Fitting a minibinder to the helix and sheet of NusA

The surface in question is a patch of the bacterial transcription factor NusA where a helix lies against a small beta sheet. Hydrophobic side chains line the groove between them, charged ones stand around its rim, and the first strand offers backbone groups for hydrogen bonding. The binder is a helical protein of 67 residues that covers this patch with its first and third helices.

The NusA target sequence: MVVQAISREAGSRTKIAVYSNDENVDPIGACVGPKGARVAAVVDELKGEKIDIIKYSSDPIQFVAEALSPADVISVQMKEDGKSCTVIVPDDQLSLAIGKEGQNARLAAKLTGFKIDIRPESQGL

The starting binder sequence: DRRRRRRRRIRELMRAILRILFGPEIVRRLRPPVDRALDRVVDRFDDEGSDTEIFQELVAELEARLA

Predicted complex (target, then binder):
Amino acid sequence: MVVQAISREAGSRTKIAVYSNDENVDPIGACVGPKGARVAAVVDELKGEKIDIIKYSSDPIQFVAEALSPADVISVQMKEDGKSCTVIVPDDQLSLAIGKEGQNARLAAKLTGFKIDIRPESQGL
Amino acid sequence: DRRRRRRRRIRELMRAILRILFGPEIVRRLRPPVDRALDRVVDRFDDEGSDTEIFQELVAELEARLA
């Protein structure tokens, strides 16, 4: 189990990117249980602090998609500068992808190192 | 008081993350070394963008004890 990166806003939310060198081990499943149920139990003990466990990927498209968890990402389009991207999410998940006061998107940007522009499917072309 | 509450909150967060990564049984079983490792690093963790490196040190220490 390797910790690749952490982004956090103190007292509020932390994202942790992990991966496993053992191909027989799913790093997220080993940590969190089905769809994060085990993580949710631990986070409840923290009384208002959130922890997202993110699967690191060397593919920046996949890494950005994972970093915006729990929102479902439809697509990630890297911009020509190689430093920013446009992310398309379902219309009903736009607020989830951005997060309260932009927190989810901001933490994902810190975690991945990319500038992230989130758009709903209906406006994403 | 404010420093003490911040320190306690950081310790709780770091321990929670270790429980997620290794499981609550392993963290419970290794409680003394976990507590010592947390004490060594807690004052650094929220401080200057070194959080990734600090946590990698903790994970490496626990992995070495499980080897």

All structures and outcomes here come from a prediction model, not from measurements, and real binding may differ.

At the start, the binder's first helix sets L13, A16, I17 and I20 against the groove, and its R19 forms a salt bridge with the target's E45. Its third helix follows the target's first strand, hydrogen bonding to the backbone through T52 and Q56. The binder's D46 and D51 pair with the target's R8. Each mutant is built on, and compared with, the best design so far, which we call the reference. All mutations are in the binder.

The binder is first altered by R9K, and its predicted grip on the target stays about as it was. Position 9, on the first helix, makes no steady contact with the target as either arginine or lysine. The swap also preserves the positive charge, so there is little for the target to notice. The starting design remains the reference.

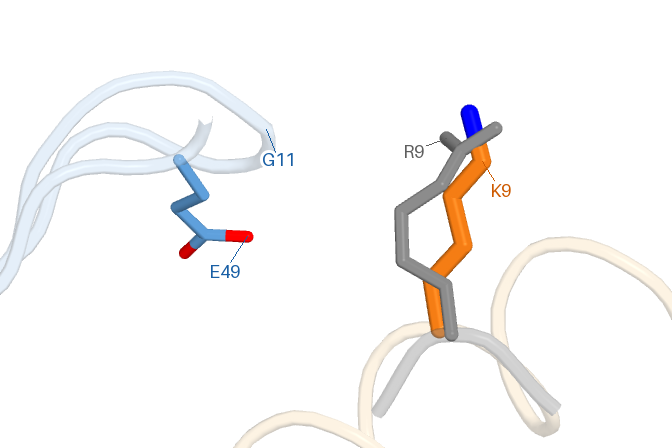
R9K near the target's G11 and E49, with the old side chain in gray, the new one in orange and target residues in blue. Dashes in these pictures mark polar contacts in a single prediction; a bond that most other predictions lack is treated as absent in the text.

The E12K mutant is predicted to bind much like the reference. E12, also on the first helix, only brushes the target's L46, and the lysine brushes both E45 and L46. Putting a positive charge near a glutamate looks attractive on paper, but no salt bridge forms, and the mutation is left behind.

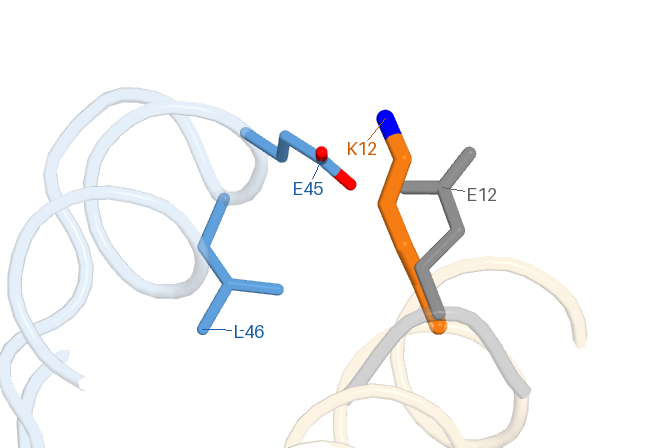
E12K beside the target's E45 and L46.

The combined effect of E12G, D51E and Q56Y on predicted binding is detrimental. The mutant has no reliably modelled position on the target, so we can only consider what it replaces. On the third helix, D51 pairs with the target's R8 and Q56 hydrogen bonds to the backbone of the target's V3. A longer acid or a bulky ring could upset these contacts, and glycine tends to destabilize helices. Any of these might contribute, and none is kept.

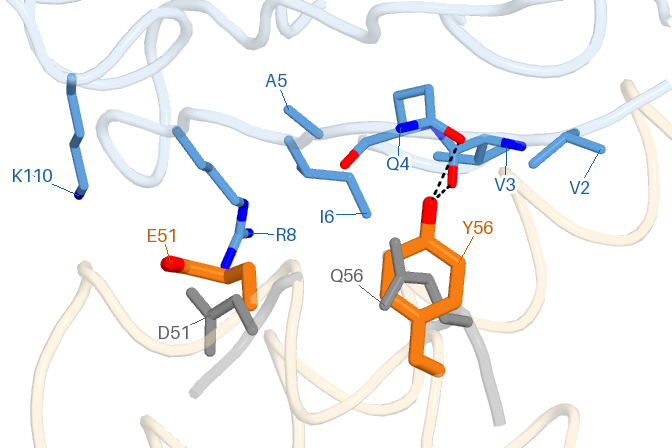
Q56Y and D51E along the target's V2 to I6 and R8, with its K110 also drawn.

Next come I20L and F55A, and the prediction is enhanced binding. I20, on the first helix, packs against the target's C31, V42, I51 and I53. Leucine branches one carbon farther from the backbone, and it settles toward the target's helix, against R38, V39 and V42, with a backbone hydrogen bond to R38. On the third helix, F55 rests on the target's I6, whereas alanine only grazes V3 and I6.

The surroundings shift too. The binder's L21 now meets the target's M1, its D51 meets the target's I6, and its R9 gains a backbone hydrogen bond to the target's R8, which the binder's F45 stops packing against. Perhaps removing the ring lets the binder sit differently, or perhaps leucine simply suits the groove. The mutations share the credit, and both enter the new reference.

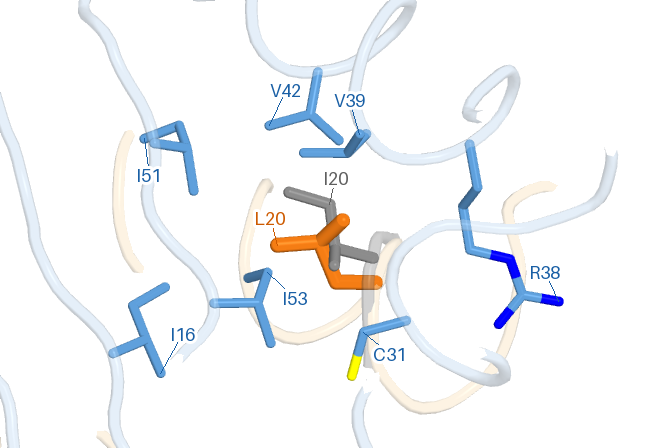
I20L among the target's I16, C31, R38, V39, V42, I51 and I53.

L13F yields a binder that is predicted to grip the target far more firmly than the reference. In the reference, L13 on the first helix packs against the target's R8. Phenylalanine keeps that contact and reaches I6, T14 and L46 as well, spanning the gap from sheet to helix. A broad, flat ring suits a site lined by aliphatic groups and the stem of an arginine, and it probably fills space that leucine leaves open.

Elsewhere, the binder's L20 trades packing on the target's R38 for I53, its L21 regains the target's V3, and its Q56 adds a hydrogen bond to the backbone of the target's Q4. The backbone bond from the binder's R9 disappears. With only one mutation involved, the gain belongs to L13F, and this mutant becomes the reference.

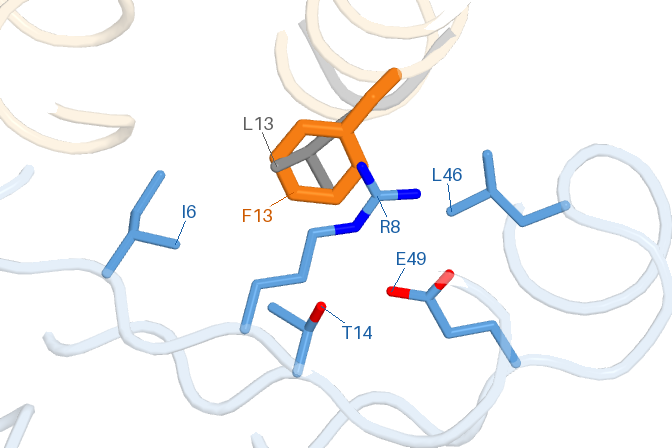
L13F with the target's I6, R8, T14, L46 and E49.

Against the target, the form carrying Q56R, L58A and E63R is expected to perform worse than the reference. All three lie on the third helix. Glutamine 56 hydrogen bonds to the backbone of the target's V3 and Q4, while arginine holds only V3. A glutamine amide can both donate and accept hydrogen bonds, which suits an exposed strand, but an arginine side chain only donates. Position 58 has no steady target contact either way, though alanine might weaken the binder's own packing, and R63 merely skims the target's M1 and V2. The binder's L20 gains the target's I16, but the set is dropped with no single cause established.

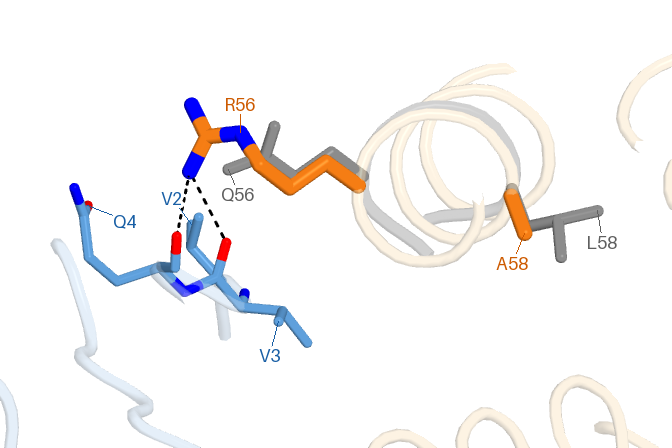
Q56R and L58A, shown with the target's V2, V3 and Q4.

The binder is now altered by E12T, I17M and R19M, all on the first helix, and its predicted grip tightens. T12 lightly touches the target's L46, losing the glutamate's slight contact with E45. I17 packs on the target's I16, whereas the flexible methionine brushes I16, V42, L46 and I51. M19 gives up the salt bridge to the target's E45 but still packs against it. Meanwhile, the binder's L20 picks up the target's I16.

Removing an acid from beside the target's E45 may help, as may a more adaptable side chain in the groove. We cannot separate these effects, but the salt bridge is evidently dispensable in this combination. All three mutations pass into the reference.

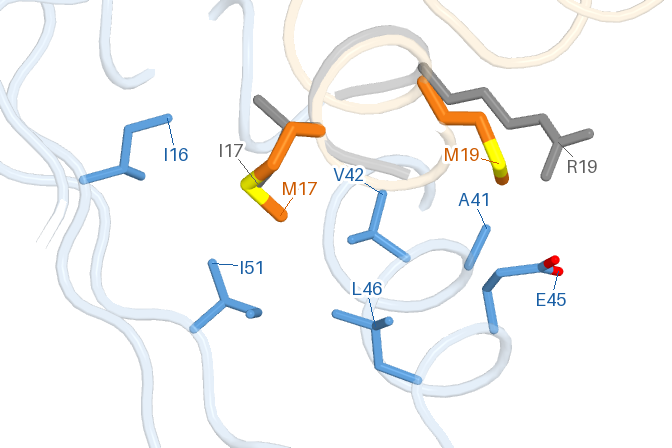
R19M and I17M with the target's I16, A41, V42, E45, L46 and I51.

The R15I, L21I mutant is predicted to be a far weaker binder than the reference. Both sites are on the first helix. R15 has only a glancing contact with the target's E45, which isoleucine loses. I21 keeps leucine's packing on the target's V3 and adds M1, plus a backbone hydrogen bond to R38. These contacts do not explain so large a drop. Isoleucine branches close to the backbone and is somewhat less comfortable in a helix, which is one possible cost. The reference stands.

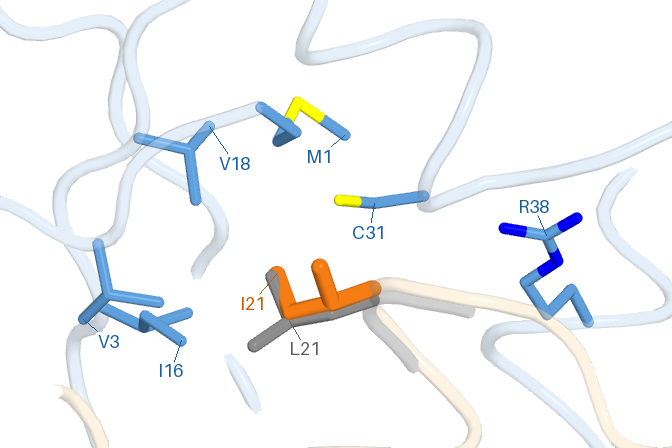
L21I near the target's M1, V3, I16, V18, C31 and R38.

The effect of L20T on predicted binding is severely detrimental. In the reference, L20 nestles among the target's I16, C31, V39, V42 and I53, with its backbone bonded to R38. With threonine, the model cannot place the binder with any confidence. A shorter side chain bearing a hydroxyl would probably underfill this pocket and bury a polar group. This single mutation marks position 20 as an anchor, and leucine stays.

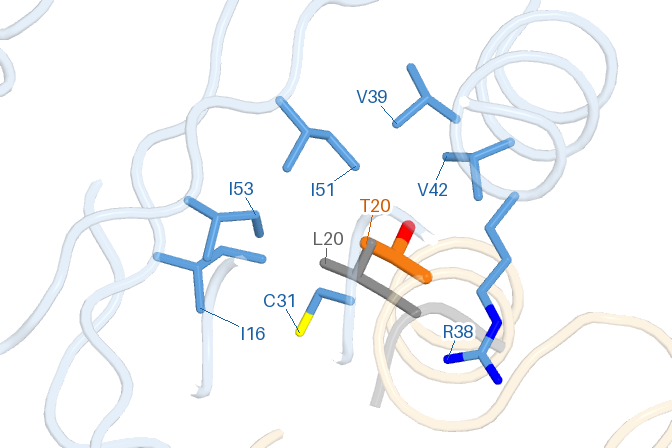
L20T surrounded by the target's I16, C31, R38, V39, V42, I51 and I53.

For I26T with E63R, the prediction is little change in binding. Position 26, on the second helix, has no steady target contact before or after. Near the end of the third helix, E63 only grazes the target's M1, while arginine hydrogen bonds to its backbone. An exposed bond at the rim competes with water and may be worth little. Neither mutation is adopted.

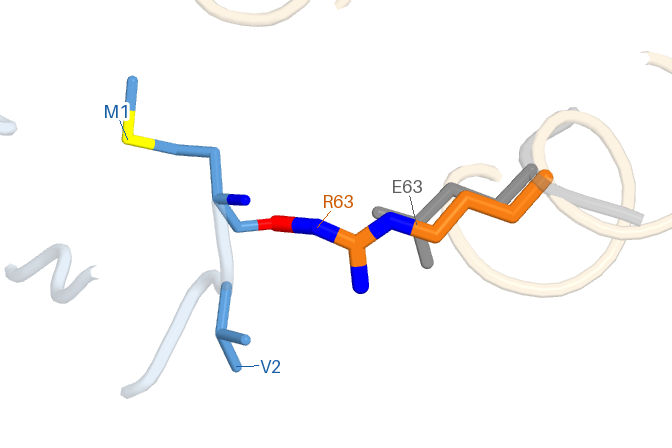
E63R beside the target's M1 and V2.

Combining I10Q, R31A and Q56R yields a binder expected to hold the target less firmly than the reference. Positions 10 and 31, on the first and second helices, make no steady target contact in either form. R56 again keeps the bond to the backbone of the target's V3 and loses the one to Q4. That is the visible cost, although the other mutations could affect the binder's own fold. The reference is unchanged.

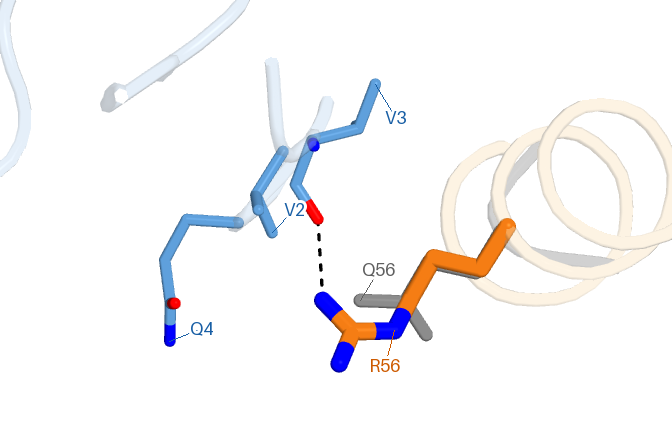
Q56R alongside the target's V2, V3 and Q4.

Against the target, the D39T, Q56R, E63R form is predicted to perform on a par with the reference. Position 39, on the second helix, stays out of steady contact. R56 once more lacks the bond to the target's Q4, but here it packs on V3 as well as bonding to its backbone, and R63 does both with the target's M1. The added contacts may offset the missing bond. Arginine at 56 is therefore not always accompanied by a loss, but this mutant offers no gain and is set aside.

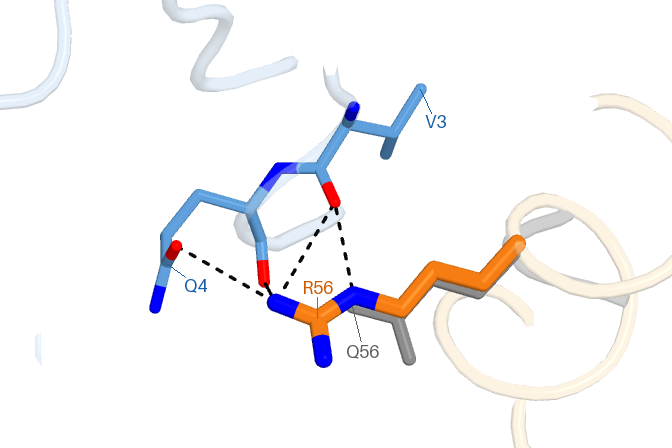
Q56R against the target's V3 and Q4.

The binder is altered by V59S, and its modelled grip holds roughly steady. V59, on the third helix, lightly touches the target's M1 and V3. Serine brushes only M1, while the binder's Q56 now packs on the target's V3. A small polar residue seems acceptable where the hydrophobic contact is already marginal. The reference keeps its valine.

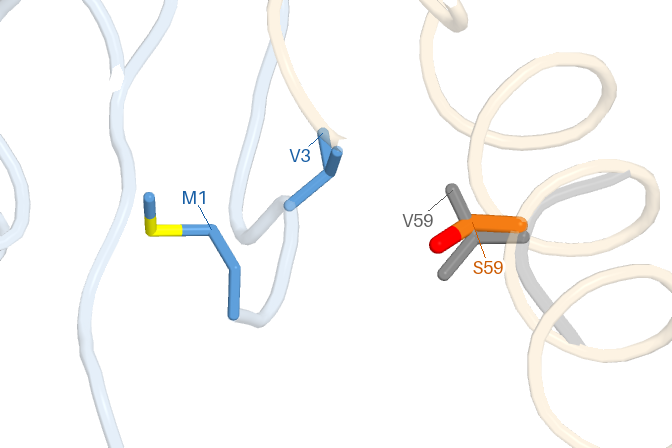
V59S near the target's M1 and V3.

The L20N, L21E mutant is predicted to bind far more weakly than the reference. L20 fills the hydrophobic pocket and L21 covers the target's V3, and without them no dependable bound arrangement emerges. An amide and a carboxylate would both have to shed water to lie against this largely nonpolar surface. The result agrees with L20T, though it cannot tell us what L21E costs alone. Both leucines remain.

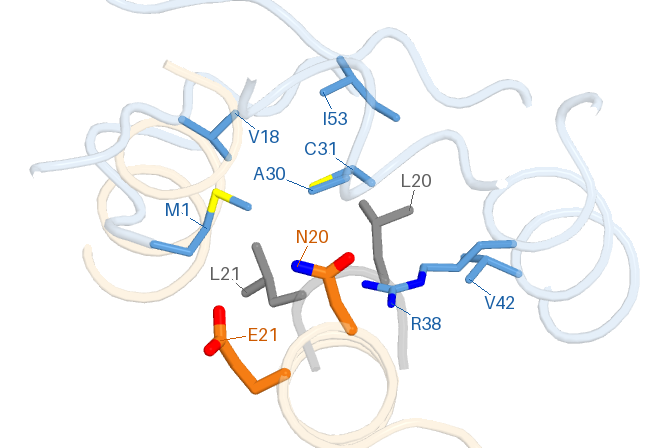
L20N and L21E, laid onto the earlier design's pose, with the target's M1, V18, A30, C31, R38, V42 and I53.

Together, F13W, L20I and T52M have a strongly detrimental effect on predicted binding. Again the model finds no convincing placement. Tryptophan may be too large for the space F13 fills between the target's I6, R8, T14 and L46. T52, on the third helix, packs on the target's A5 and hydrogen bonds to the backbone of I6, and methionine has no hydroxyl to offer. Isoleucine 20 sits in the pocket in the starting design, so it is not inherently incompatible. The cause stays unresolved, and the mutant is discarded.

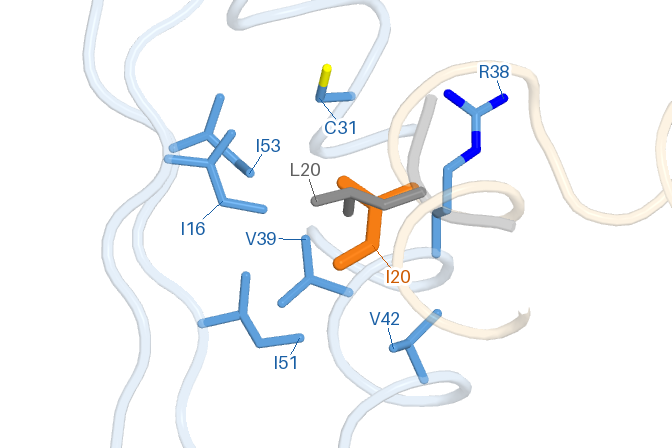
L20I amid the target's I16, C31, R38, V39, V42, I51 and I53.

With T12I, P32G and E63R, the prediction is essentially unchanged binding. I12 skims the target's E45 and L46, where threonine skims only L46, and position 32 on the second helix has no steady target contact. R63 again packs on the target's M1 and bonds to its backbone without an overall benefit. The reference is retained.

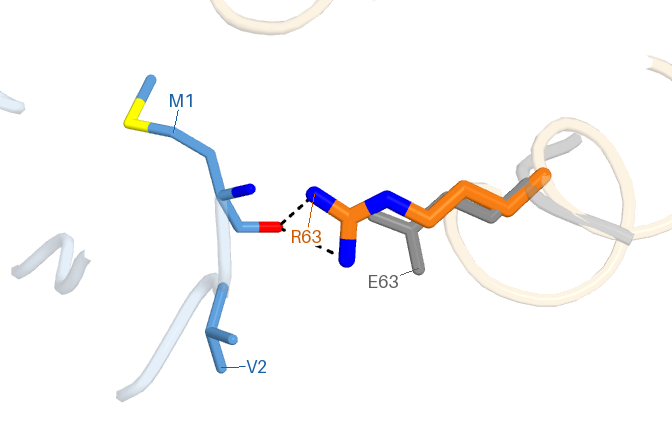
E63R with the target's M1 and V2.

The best design carries E12T, L13F, I17M, R19M, I20L and F55A. It is predicted to bind far better than the starting design, and its interface is modelled with confidence.

The final binder sequence: DRRRRRRRRIRTFMRAMLMLLFGPEIVRRLRPPVDRALDRVVDRFDDEGSDTEIAQELVAELEARLA

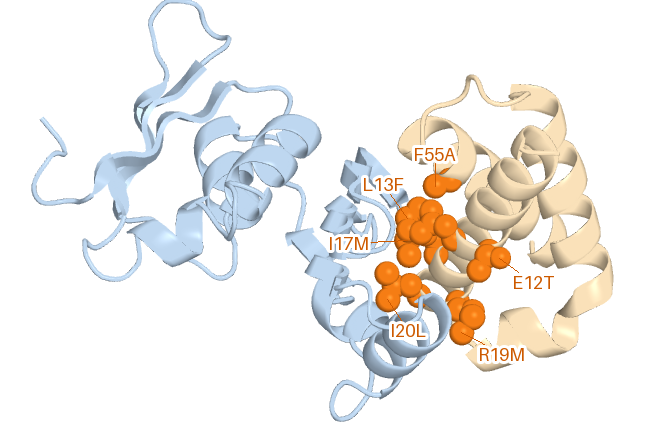
The final complex, with the target in pale blue, the binder in pale orange and side chains that differ from the start as orange spheres.

For this face of NusA, the predictions favor two hydrophobic anchors on the binder's first helix: a phenylalanine at 13, bridging the target's I6, R8, T14 and L46, and a leucine at 20, in the pocket formed by the target's I16, C31, V39, V42 and I53. Around them, the binder's A16 and M19 lie against the target's helix, its L21 covers the target's V3, and its P24 rests on the target's R38. Along the first strand, the preferred arrangement has the binder's D51 packed on the target's I6, with the polar T52 and Q56 bonding to the backbone.

The clearest thing to avoid is a small polar residue at binder position 20. Tryptophan at 13, methionine at 52, isoleucine at 15 or 21 and glutamate at 21 deserve caution, though each appears only in combination, and no mutant that replaces Q56 comes out ahead. Binder positions 9, 12, 59 and 63 tolerate change but offer little on their own evidence. Overall, the predictions favor filling the groove with well-fitting nonpolar side chains over adding charges around its rim.